Mutating a minibinder against a putative polyhydroxyalkanoate system protein

Target, from Chitinivorax (possibly one domain of the protein): MAHISIERQHQLPLEKARQLVQQAAEQLKKDVGLDYRWSGDALHFDRPGVSGQFQVNDKHVKVDVKLGLLLSGLKGKIEQELAQYLDQYLK

Starting binder, 90 residues: DEEEEEELSFEELPKLAEELASGEVSEAKREKIKKKIIKNFKRLAREKGGKDEALGEALMIYFLYRKSDPEFANEVLVEVLEALKKAENQ

A model of the two together, with the target as the first chain:
């Protein structure tokens, strides 16, 4: 399995950072059908073939994703899209 | 067509997808890879418990290729949705 890990610093209040992460997750749900749930400071998504989480604190957001067999071959493309989503929402 | 389906394994899919993304294969082989990926989605959609994975992976492929190869992206969605409708009648 392939693994993607992306981290970004932010200068936002924690509550705003959590809100923006949830907005990014909502857009991913609309674009690629990934339902999500919060557990503490982590937003999790888990669907056959792709799973992961956004970990949010007052200084960083970290995204970790595991890819199934087919999508492992497309790790680079998927990583670019995830980074773009994160950068878009953590402006 | 069934013989080609027997050649496609789970272990081969990541390599085939990587080759497609690299652009280092002939046009003829690229088209064969695309067809094998679509056949895999159709097979997965018919398997018990495979519908969510087939749809989720197909949507990801569609999203990744919607601009660079819209014909492939559209074909993936059409074939998966048709396969899901066929499985629904069971």
């Amino acid at each position: 399995m392939a693994h993607i890990s992306i981290e970004r610093q932010h200068q936002l209040p924690l509550e705003k950072a959590r809100q923006l992460v949830q907005q990014a997750a909502e857009q991913l749900k609309k674009d690629v059908g990934l339902d999500y749930r919060w557990s503490g400071d982590a937003l999790h998504f888990d669907r056959p073939g792709v799973s992961g989480q956004f970990q949010v604190n007052d200084k960083h957001v970290k995204v970790d994703v595991k890819l199934g067999l087919l999508l492992s071959g497309l790790k680079g493309k998927i990583e670019q899209e995830l980074a773009q989503y994160l950068d878009q929402y953590l402006k | 067509d069934e013989e080609e389906e027997e050649e496609l394994s789970f272990e081969e899919l990541p390599k085939l997808a990587e080759e497609l993304a690299s652009g280092e294969v002939s046009e003829a082989k690229r088209e064969k890879i695309k067809k094998k990926i679509i056949k895999n989605f159709k097979r997965l959609a018919r398997e018990k418990g495979g519908k969510d994975e087939a749809l989720g992976e197909a949507l990801m492929i569609y999203f990744l290729y919607r601009k660079s190869d819209p014909e492939f992206a559209n074909e993936v969605l059409v074939e998966v949705l048709e396969a899901l409708k066929k499985a629904e009648n069971q």

The site on the target is a hydrophobic patch of Val32, Val50, Leu69, Leu70, Leu71, Leu74 and Ile78, bordered by Asp31, Arg47, Pro48, Lys77, Glu81 and Tyr85. The binder meets it mainly with helices 1 and 3. Every structure and binding outcome here is a computer prediction, with nothing measured. Each round mutates the running best and is compared with it.

Round 1. When Asp1→Ser and Met60→Ile are introduced, the complex is predicted to be tighter. In helix 3, Ile60 keeps the methionine's contacts with target Val32, Leu71 and Ile78 and adds Val50. Binder Glu53 also picks up target Gly49, and binder Ile61 target Leu74. Position 1 has no lasting contact either way, so a better fit of the branched isoleucine is the likelier explanation. Both mutations carry forward.

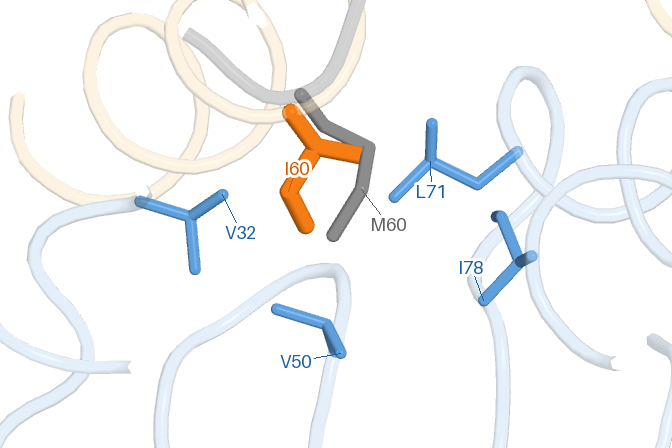
Met60→Ile among target Val32, Val50, Leu71 and Ile78, with the old side chain gray, the new one orange and target residues blue. Here and below, any dashes link polar atoms that lie close in one sampled model; only those that persist from model to model count as bonds in the text.

Round 2. I'd call Glu18→Gln with Glu57→Pro a big loser for predicted binding. Gln18, in helix 1, gains a backbone-to-backbone hydrogen bond with target Gly73. Pro57 trades target Gly49 for Leu70, while binder Ile37 and Ile61 both lose that leucine. Proline lacks the amide hydrogen a helix relies on, so it may disturb helix 3. The pair is dropped.

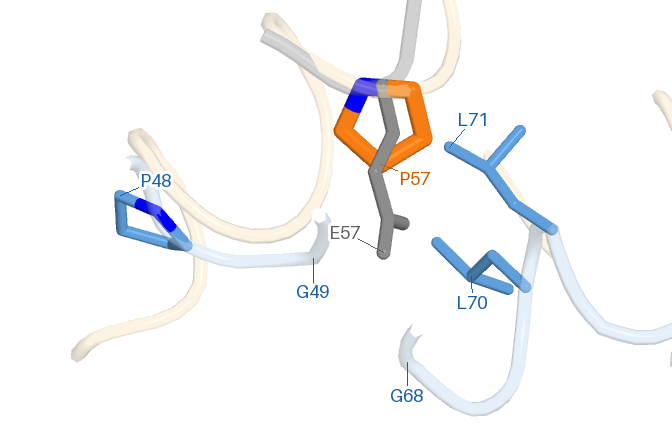
Glu57→Pro near target Pro48, Gly49, Leu70 and Leu71.

Round 3. On this prediction, Gly50→Lys, Glu57→His and Ala87→Val would make binding much weaker. His57 lies against target Leu70 and Leu71, and binder Ile37 and Ile61 again lose Leu70. Binder Leu64 gains a backbone hydrogen bond to target Lys77. Positions 50 and 87 make no lasting target contact but could affect the binder's fold, so I can't pin the loss on the histidine. None is kept.

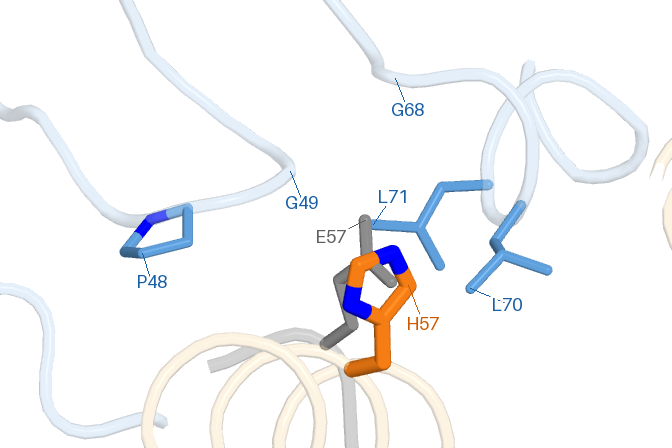
Glu57→His beside target Pro48, Gly49, Leu70 and Leu71.

Round 4. With Phe10→Met, Leu13→Met, Glu18→Gln and Glu53→Ala, the modelled complex is weaker. Met13 reaches target Leu70 better than the leucine does, and Gln18 stays by target Gly73. However, Met10 only grazes target Leu69, and Ala53 loses target Gly49 and most of its contact with Pro48. Thinner coverage at these edges may outweigh the gain. The running best stands.

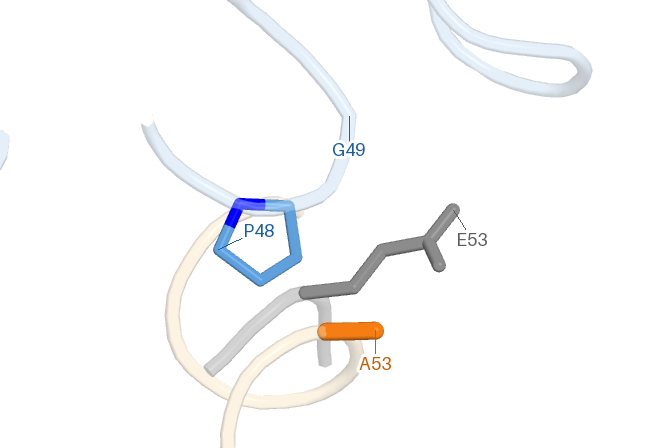
Glu53→Ala next to target Pro48 and Gly49.

Round 5. I'd call Phe10→Asp plus Phe63→His a winner for predicted binding. Asp10 still touches target Leu69, so that contact needs no aromatic ring. In helix 3, Phe63 lies against target Asp31, Val32, Glu81 and Tyr85; His63 keeps the first two and hydrogen-bonds to Glu81. A ring that can donate a hydrogen bond plausibly suits this acidic rim. Both stay, although binder Ile60 loses target Ile78.

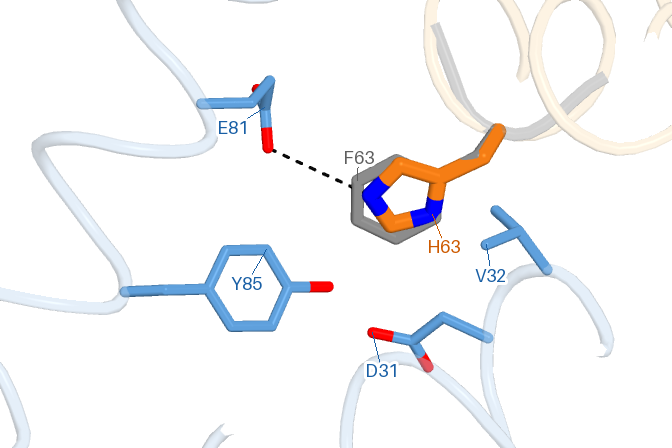
Phe63→His with target Asp31, Val32, Glu81 and Tyr85.

Round 6. By this prediction, Ala17→Lys, His63→Ser and Tyr65→Phe would weaken binding greatly. The variant has no reliable docked structure, so I can only reason from the old contacts. Binder Ala17 faces target Gly73 and Leu74, an awkward place for a charge, and serine is probably too short to replace His63 at target Glu81. Binder Tyr65 rests on target Lys77, and phenylalanine would keep its ring. All three are discarded.

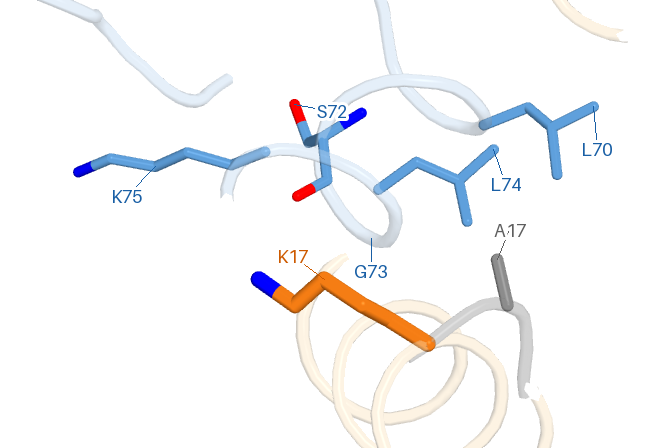
Ala17→Lys laid onto the earlier design's pose, near target Leu70, Gly73 and Leu74.

Round 7. When Asp52→Asn, Leu59→Phe, Leu64→Ile and Tyr65→Met go into helix 3, the predicted complex is far weaker. Position 52 only brushes target Pro48 either way. Phe59 nearly loses target Val32, Ile64 keeps target Lys77 and Ile78 but gives up Leu74, and Met65 lets go of Lys77. These side chains stay hydrophobic, so I suspect shape is the trouble. Nothing carries forward.

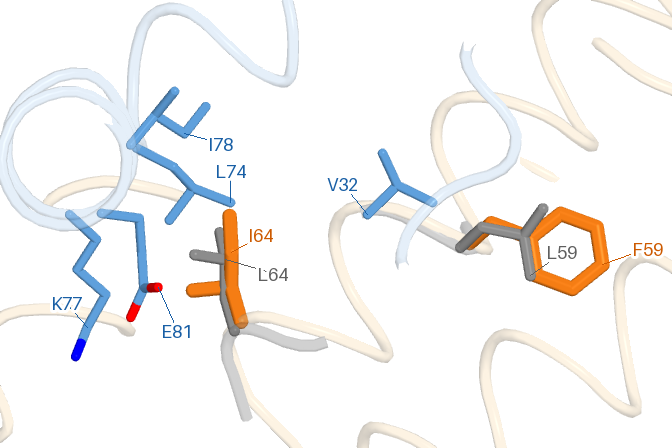
Leu64→Ile and Leu59→Phe with target Val32, Leu74, Lys77 and Ile78.

Round 8. I'd put Ile61→Met with Leu64→Met down as a loser for computed binding. Met64 keeps the leucine's partners, target Leu74, Lys77 and Ile78, while Met61 swaps target Leu70 for Leu71. Binder Tyr65 gains target Leu74, but binder Ala17 loses both Gly73 and Leu74, and binder Ile37 loses Leu70. The longer side chains may be nudging helix 1 off the target. The running best is unchanged.

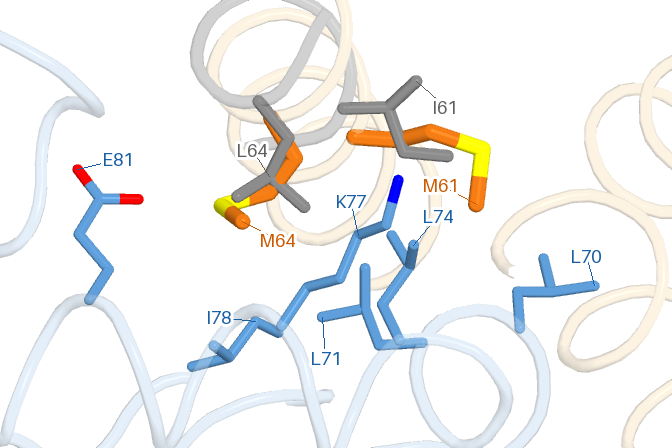
Leu64→Met and Ile61→Met against target Leu70, Leu71, Leu74, Lys77 and Ile78.

Round 9. On this prediction, Pro14→Ser, Leu59→Arg and Tyr62→Ser would make binding stronger. In helix 1, Pro14 simply rests on target Leu69, whereas Ser14 hydrogen-bonds to the backbone of target Leu69 and Gly73. Arg59 keeps the contact with target Val32, presumably through its hydrocarbon stem, and position 62 stays off the interface. Binder Arg66 also forms a salt bridge with target Glu81. The new polar links may explain the gain, and all three mutations are kept.

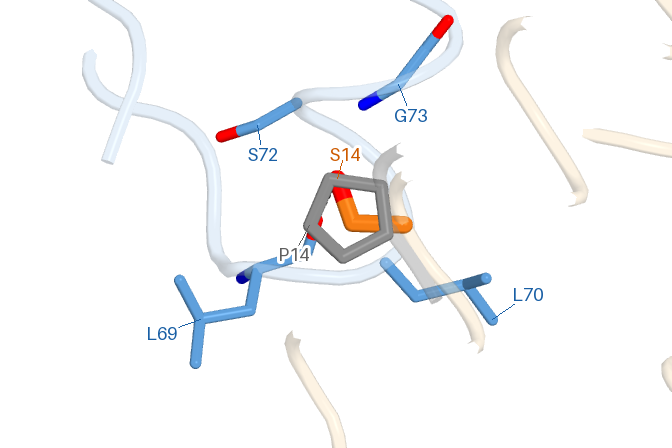
Pro14→Ser alongside target Leu69, Leu70, Ser72 and Gly73.

Round 10. Once Glu18→Ala, Ile60→Gln and Ile61→Val are in, the complex is expected to be much weaker. No trustworthy pose emerges. In the running best, Ile60 sits among target Val32, Val50 and Leu71, which offer little to a polar amide, so glutamine is my main suspect. Shortening binder Ile61, at target Leu71 and Leu74, or binder Glu18, at target Gly73, could contribute. The set is dropped.

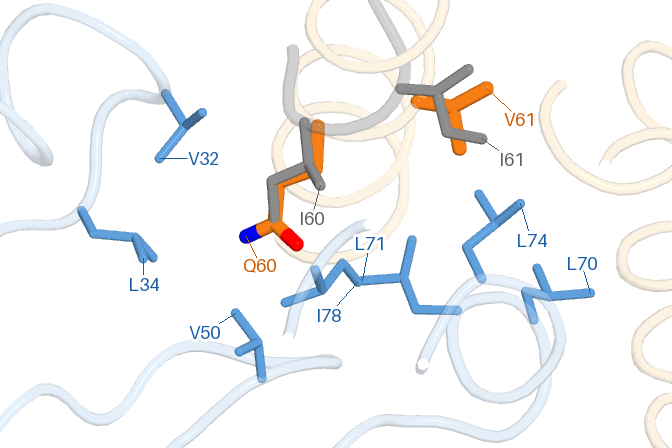
Ile60→Gln and Ile61→Val with target Val32, Val50, Leu71 and Leu74.

Round 11. I'd call Arg59→Met with Leu64→Asn a heavy loser for predicted binding. Again the binder can't be placed with confidence. Leu64 normally spans target Leu74, Lys77, Ile78 and Glu81, and asparagine would put a short polar group on a largely nonpolar surface. That looks costlier than methionine beside target Val32, though the two aren't tested apart. Neither stays.

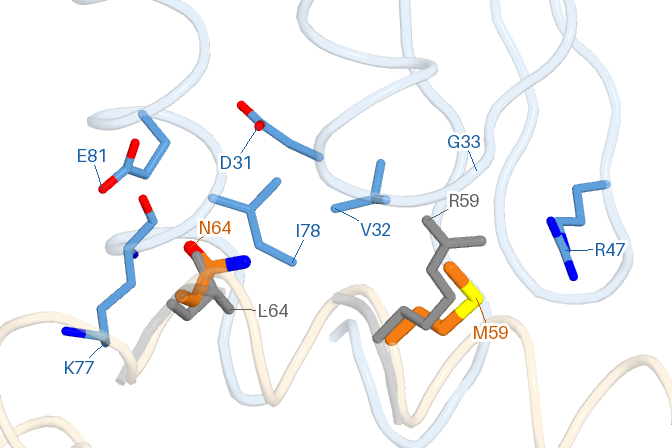
Leu64→Asn and Arg59→Met near target Val32, Lys77, Ile78 and Glu81.

Round 12. On this prediction, Ser14→Tyr and Phe41→Val would leave binding far weaker. Tyr14 gives up the serine's backbone hydrogen bonds and lies against target Lys75, while Val41, in helix 2, still touches target Leu70. Binder Glu18 loses target Gly73, binder Ala21 loses target Lys77, and the salt bridge from binder Arg66 breaks. Such scattered losses suggest that the bulky ring shifts the whole binder. Both are rejected.

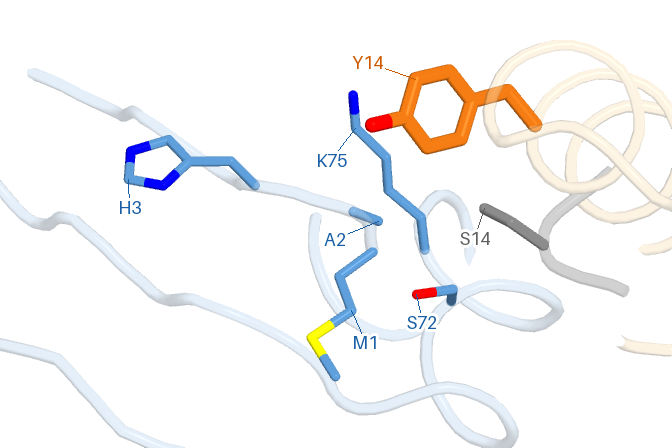
Ser14→Tyr with the old binder laid onto the new pose, near target Met1, His3, Ser72 and Lys75.

Round 13. When Arg59→Gln and His63→Asn are introduced, the modelled complex is much weaker. Gln59 leaves target Val32 and hydrogen-bonds to target Arg47. His63 by now hydrogen-bonds to both target Glu81 and Tyr85, but Asn63 retains only a contact with Val32. The salt bridge from binder Arg66 goes too. Asparagine is polar, yet apparently lacks the reach of the histidine ring. The running best holds.

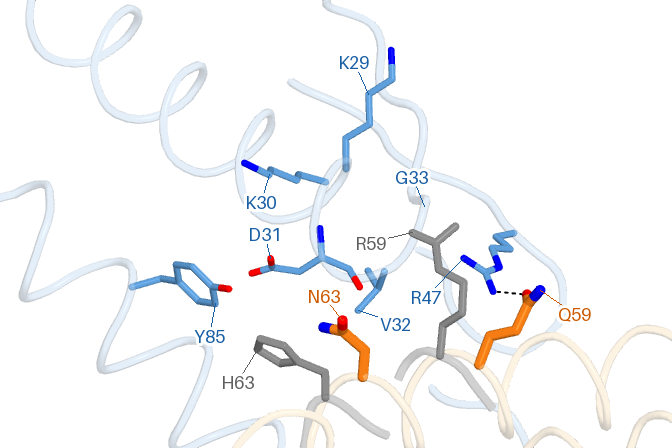
His63→Asn and Arg59→Gln with target Asp31, Val32, Arg47 and Tyr85.

Round 14. I'd call Ala17→Leu, Glu18→Lys, Glu57→His and Tyr65→Phe a winning set for predicted binding. Leu17 trades target Gly73 for Leu70 and keeps Leu74, while Lys18 stays on Gly73. His57 adds target Leu70 to Leu71, and Phe65 adds target Leu74 to Lys77. Binder Asp10, Leu13 and Ser14 also gain Leu70, though binder Ile60 loses target Val50 and binder Ile61 loses both its leucines. Fuller burial of Leu70 and Leu74 probably pays for that. All four carry forward, including His57 and Phe65 from the losing sets of rounds 3 and 6: a group's result is no verdict on each member.

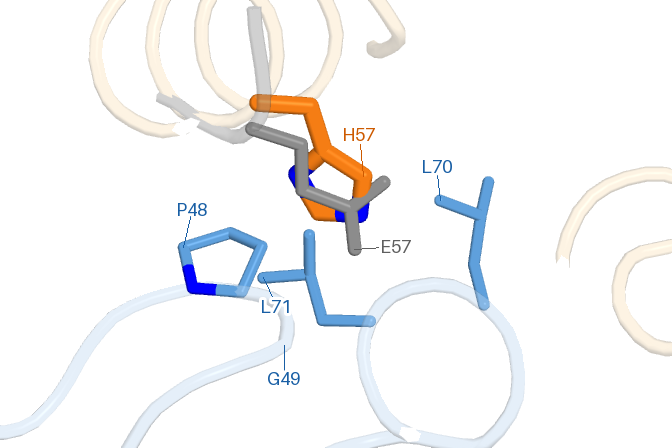
Glu57→His with target Pro48, Gly49, Leu70 and Leu71.

Round 15. By this prediction, Leu55→Asp and Asn74→Lys would leave binding about the same. Leu55, in helix 3, has no lasting target contact, while Asp55 forms a salt bridge with target Arg47. Binder position 74 stays away from the interface. The contacts don't explain the lack of gain, although exposed ion pairs often earn little against water. Neither mutation is kept.

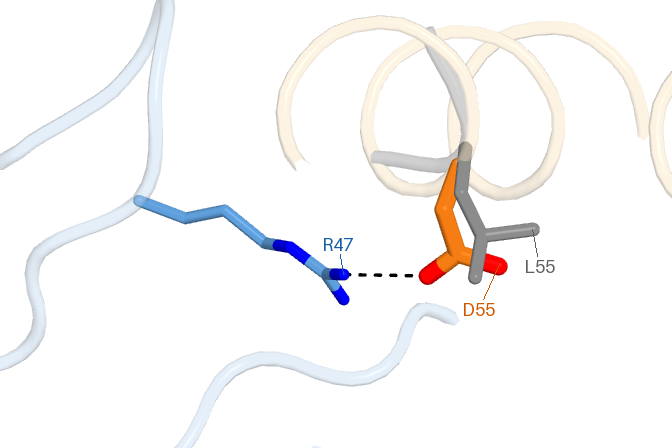
Leu55→Asp beside target Arg47.

Round 16. With Glu4→Asp, Glu7→Pro, Phe41→Leu and Gly56→Ser, the predicted complex is tighter. Gly56 only skims target Arg47, whereas Ser56 nestles against target Pro48 and hydrogen-bonds to its backbone. Binder Asp52 gains Pro48 and a salt bridge with Arg47, and binder Ile60 recovers target Val50. Leu41 keeps only a faint contact with target Leu70, and loop positions 4 and 7 stay clear of the target. My guess is that the serine anchors this end of helix 3. All four are adopted.

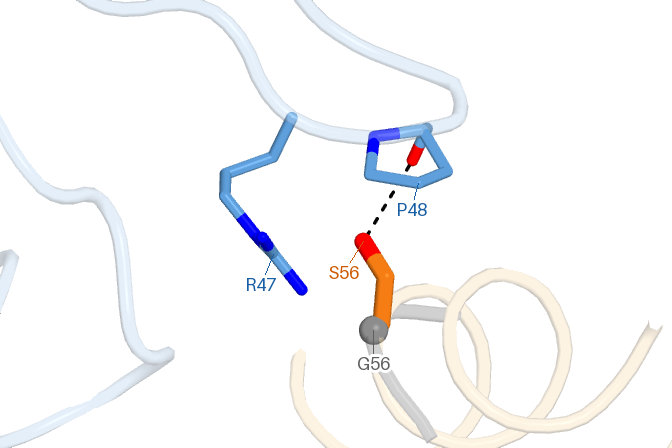
Gly56→Ser next to target Arg47 and Pro48.

Round 17. I'd rate Leu13→Ile, Glu53→Asp, Leu64→Phe and Arg66→Asn a loser for computed binding. Ile13 and Asp53 keep their partners, target Leu70 and Pro48. Phe64 loses target Leu74, and Asn66 gives up the salt bridge with target Glu81. Binder His63 also loses its hydrogen bond to target Tyr85, and binder Phe65 loses target Lys77. The ring may fit poorly, and the missing charge may compound that. None carries forward.

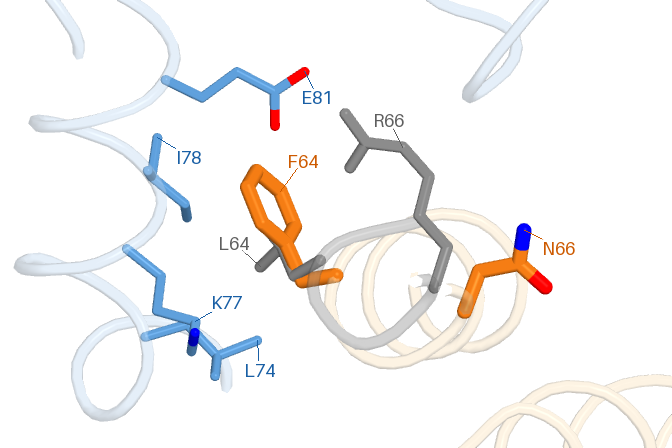
Leu64→Phe and Arg66→Asn with target Leu74, Lys77, Ile78 and Glu81.

Round 18. On this prediction, Ala21→Asp and Ser56→Leu would make binding much weaker. Asp21, in helix 1, adds target Leu74 and a salt bridge to the alanine's partner, target Lys77. Leu56 abandons target Pro48 and its backbone hydrogen bond for Leu34 and Arg47, and binder Ile60 loses target Val50. Leucine may be too large here, and a carboxylate beside Leu74 may carry its own cost. Both are dropped.

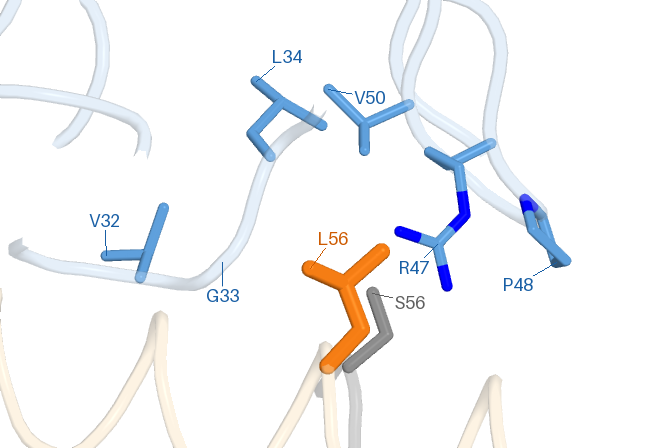
Ser56→Leu among target Val32, Leu34, Arg47, Pro48 and Val50.

The overall best is the design from round 16, which accumulates the mutations of rounds 1, 5, 9, 14 and 16. It has a confidently modelled interface and is predicted to bind far better than the start.

Final binder: SEEDEEPLSDEELSKLLKELASGEVSEAKREKIKKKIIKNLKRLAREKGGKDEALSHARIISHLFRKSDPEFANEVLVEVLEALKKAENQ

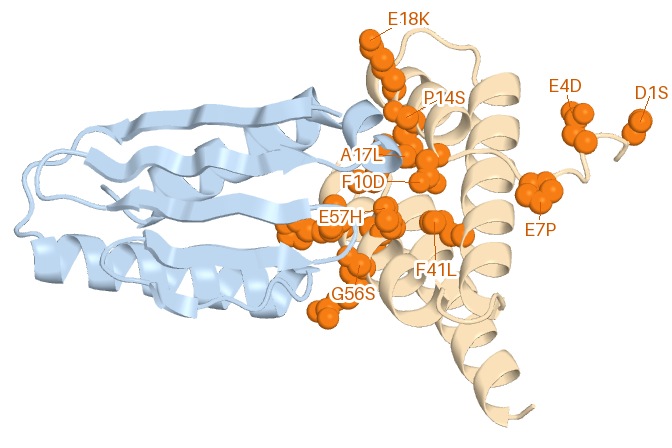
The whole final complex, with the target pale blue, the binder pale orange and side chains that differ from the start as orange spheres.

So what does this target want? Mutations always come in groups here, so preferences at single positions are inferences. The predictions favor a well-fitted hydrophobic center: binder Ile60 against target Val32, Val50 and Leu71, and binder Leu64 against target Leu74 and Ile78. Every set that replaces Leu64 fares worse. Around these, binder Leu13, Leu17, His57 and Phe65 cover target Leu70 and Leu74.

At the edges, the predictions favor small hydrogen bonders facing the target's backbone: binder Ser14 at Leu69 and Gly73, and binder Ser56 at Pro48. They also favor binder His63 bridging target Glu81 and Tyr85, with salt bridges from binder Arg66 to Glu81 and binder Asp52 to target Arg47. Binder Arg59 covers target Val32 and, in the final model, hydrogen-bonds to the backbone of target Lys30.

On the same evidence, avoid polar side chains at binder positions 60 and 64, lysine at 17, bulk at 14 and 56, shorter replacements for His63, and proline at 57. Don't count on an extra salt bridge either, since the sets that add one from binder position 21 or 55 bring no predicted gain.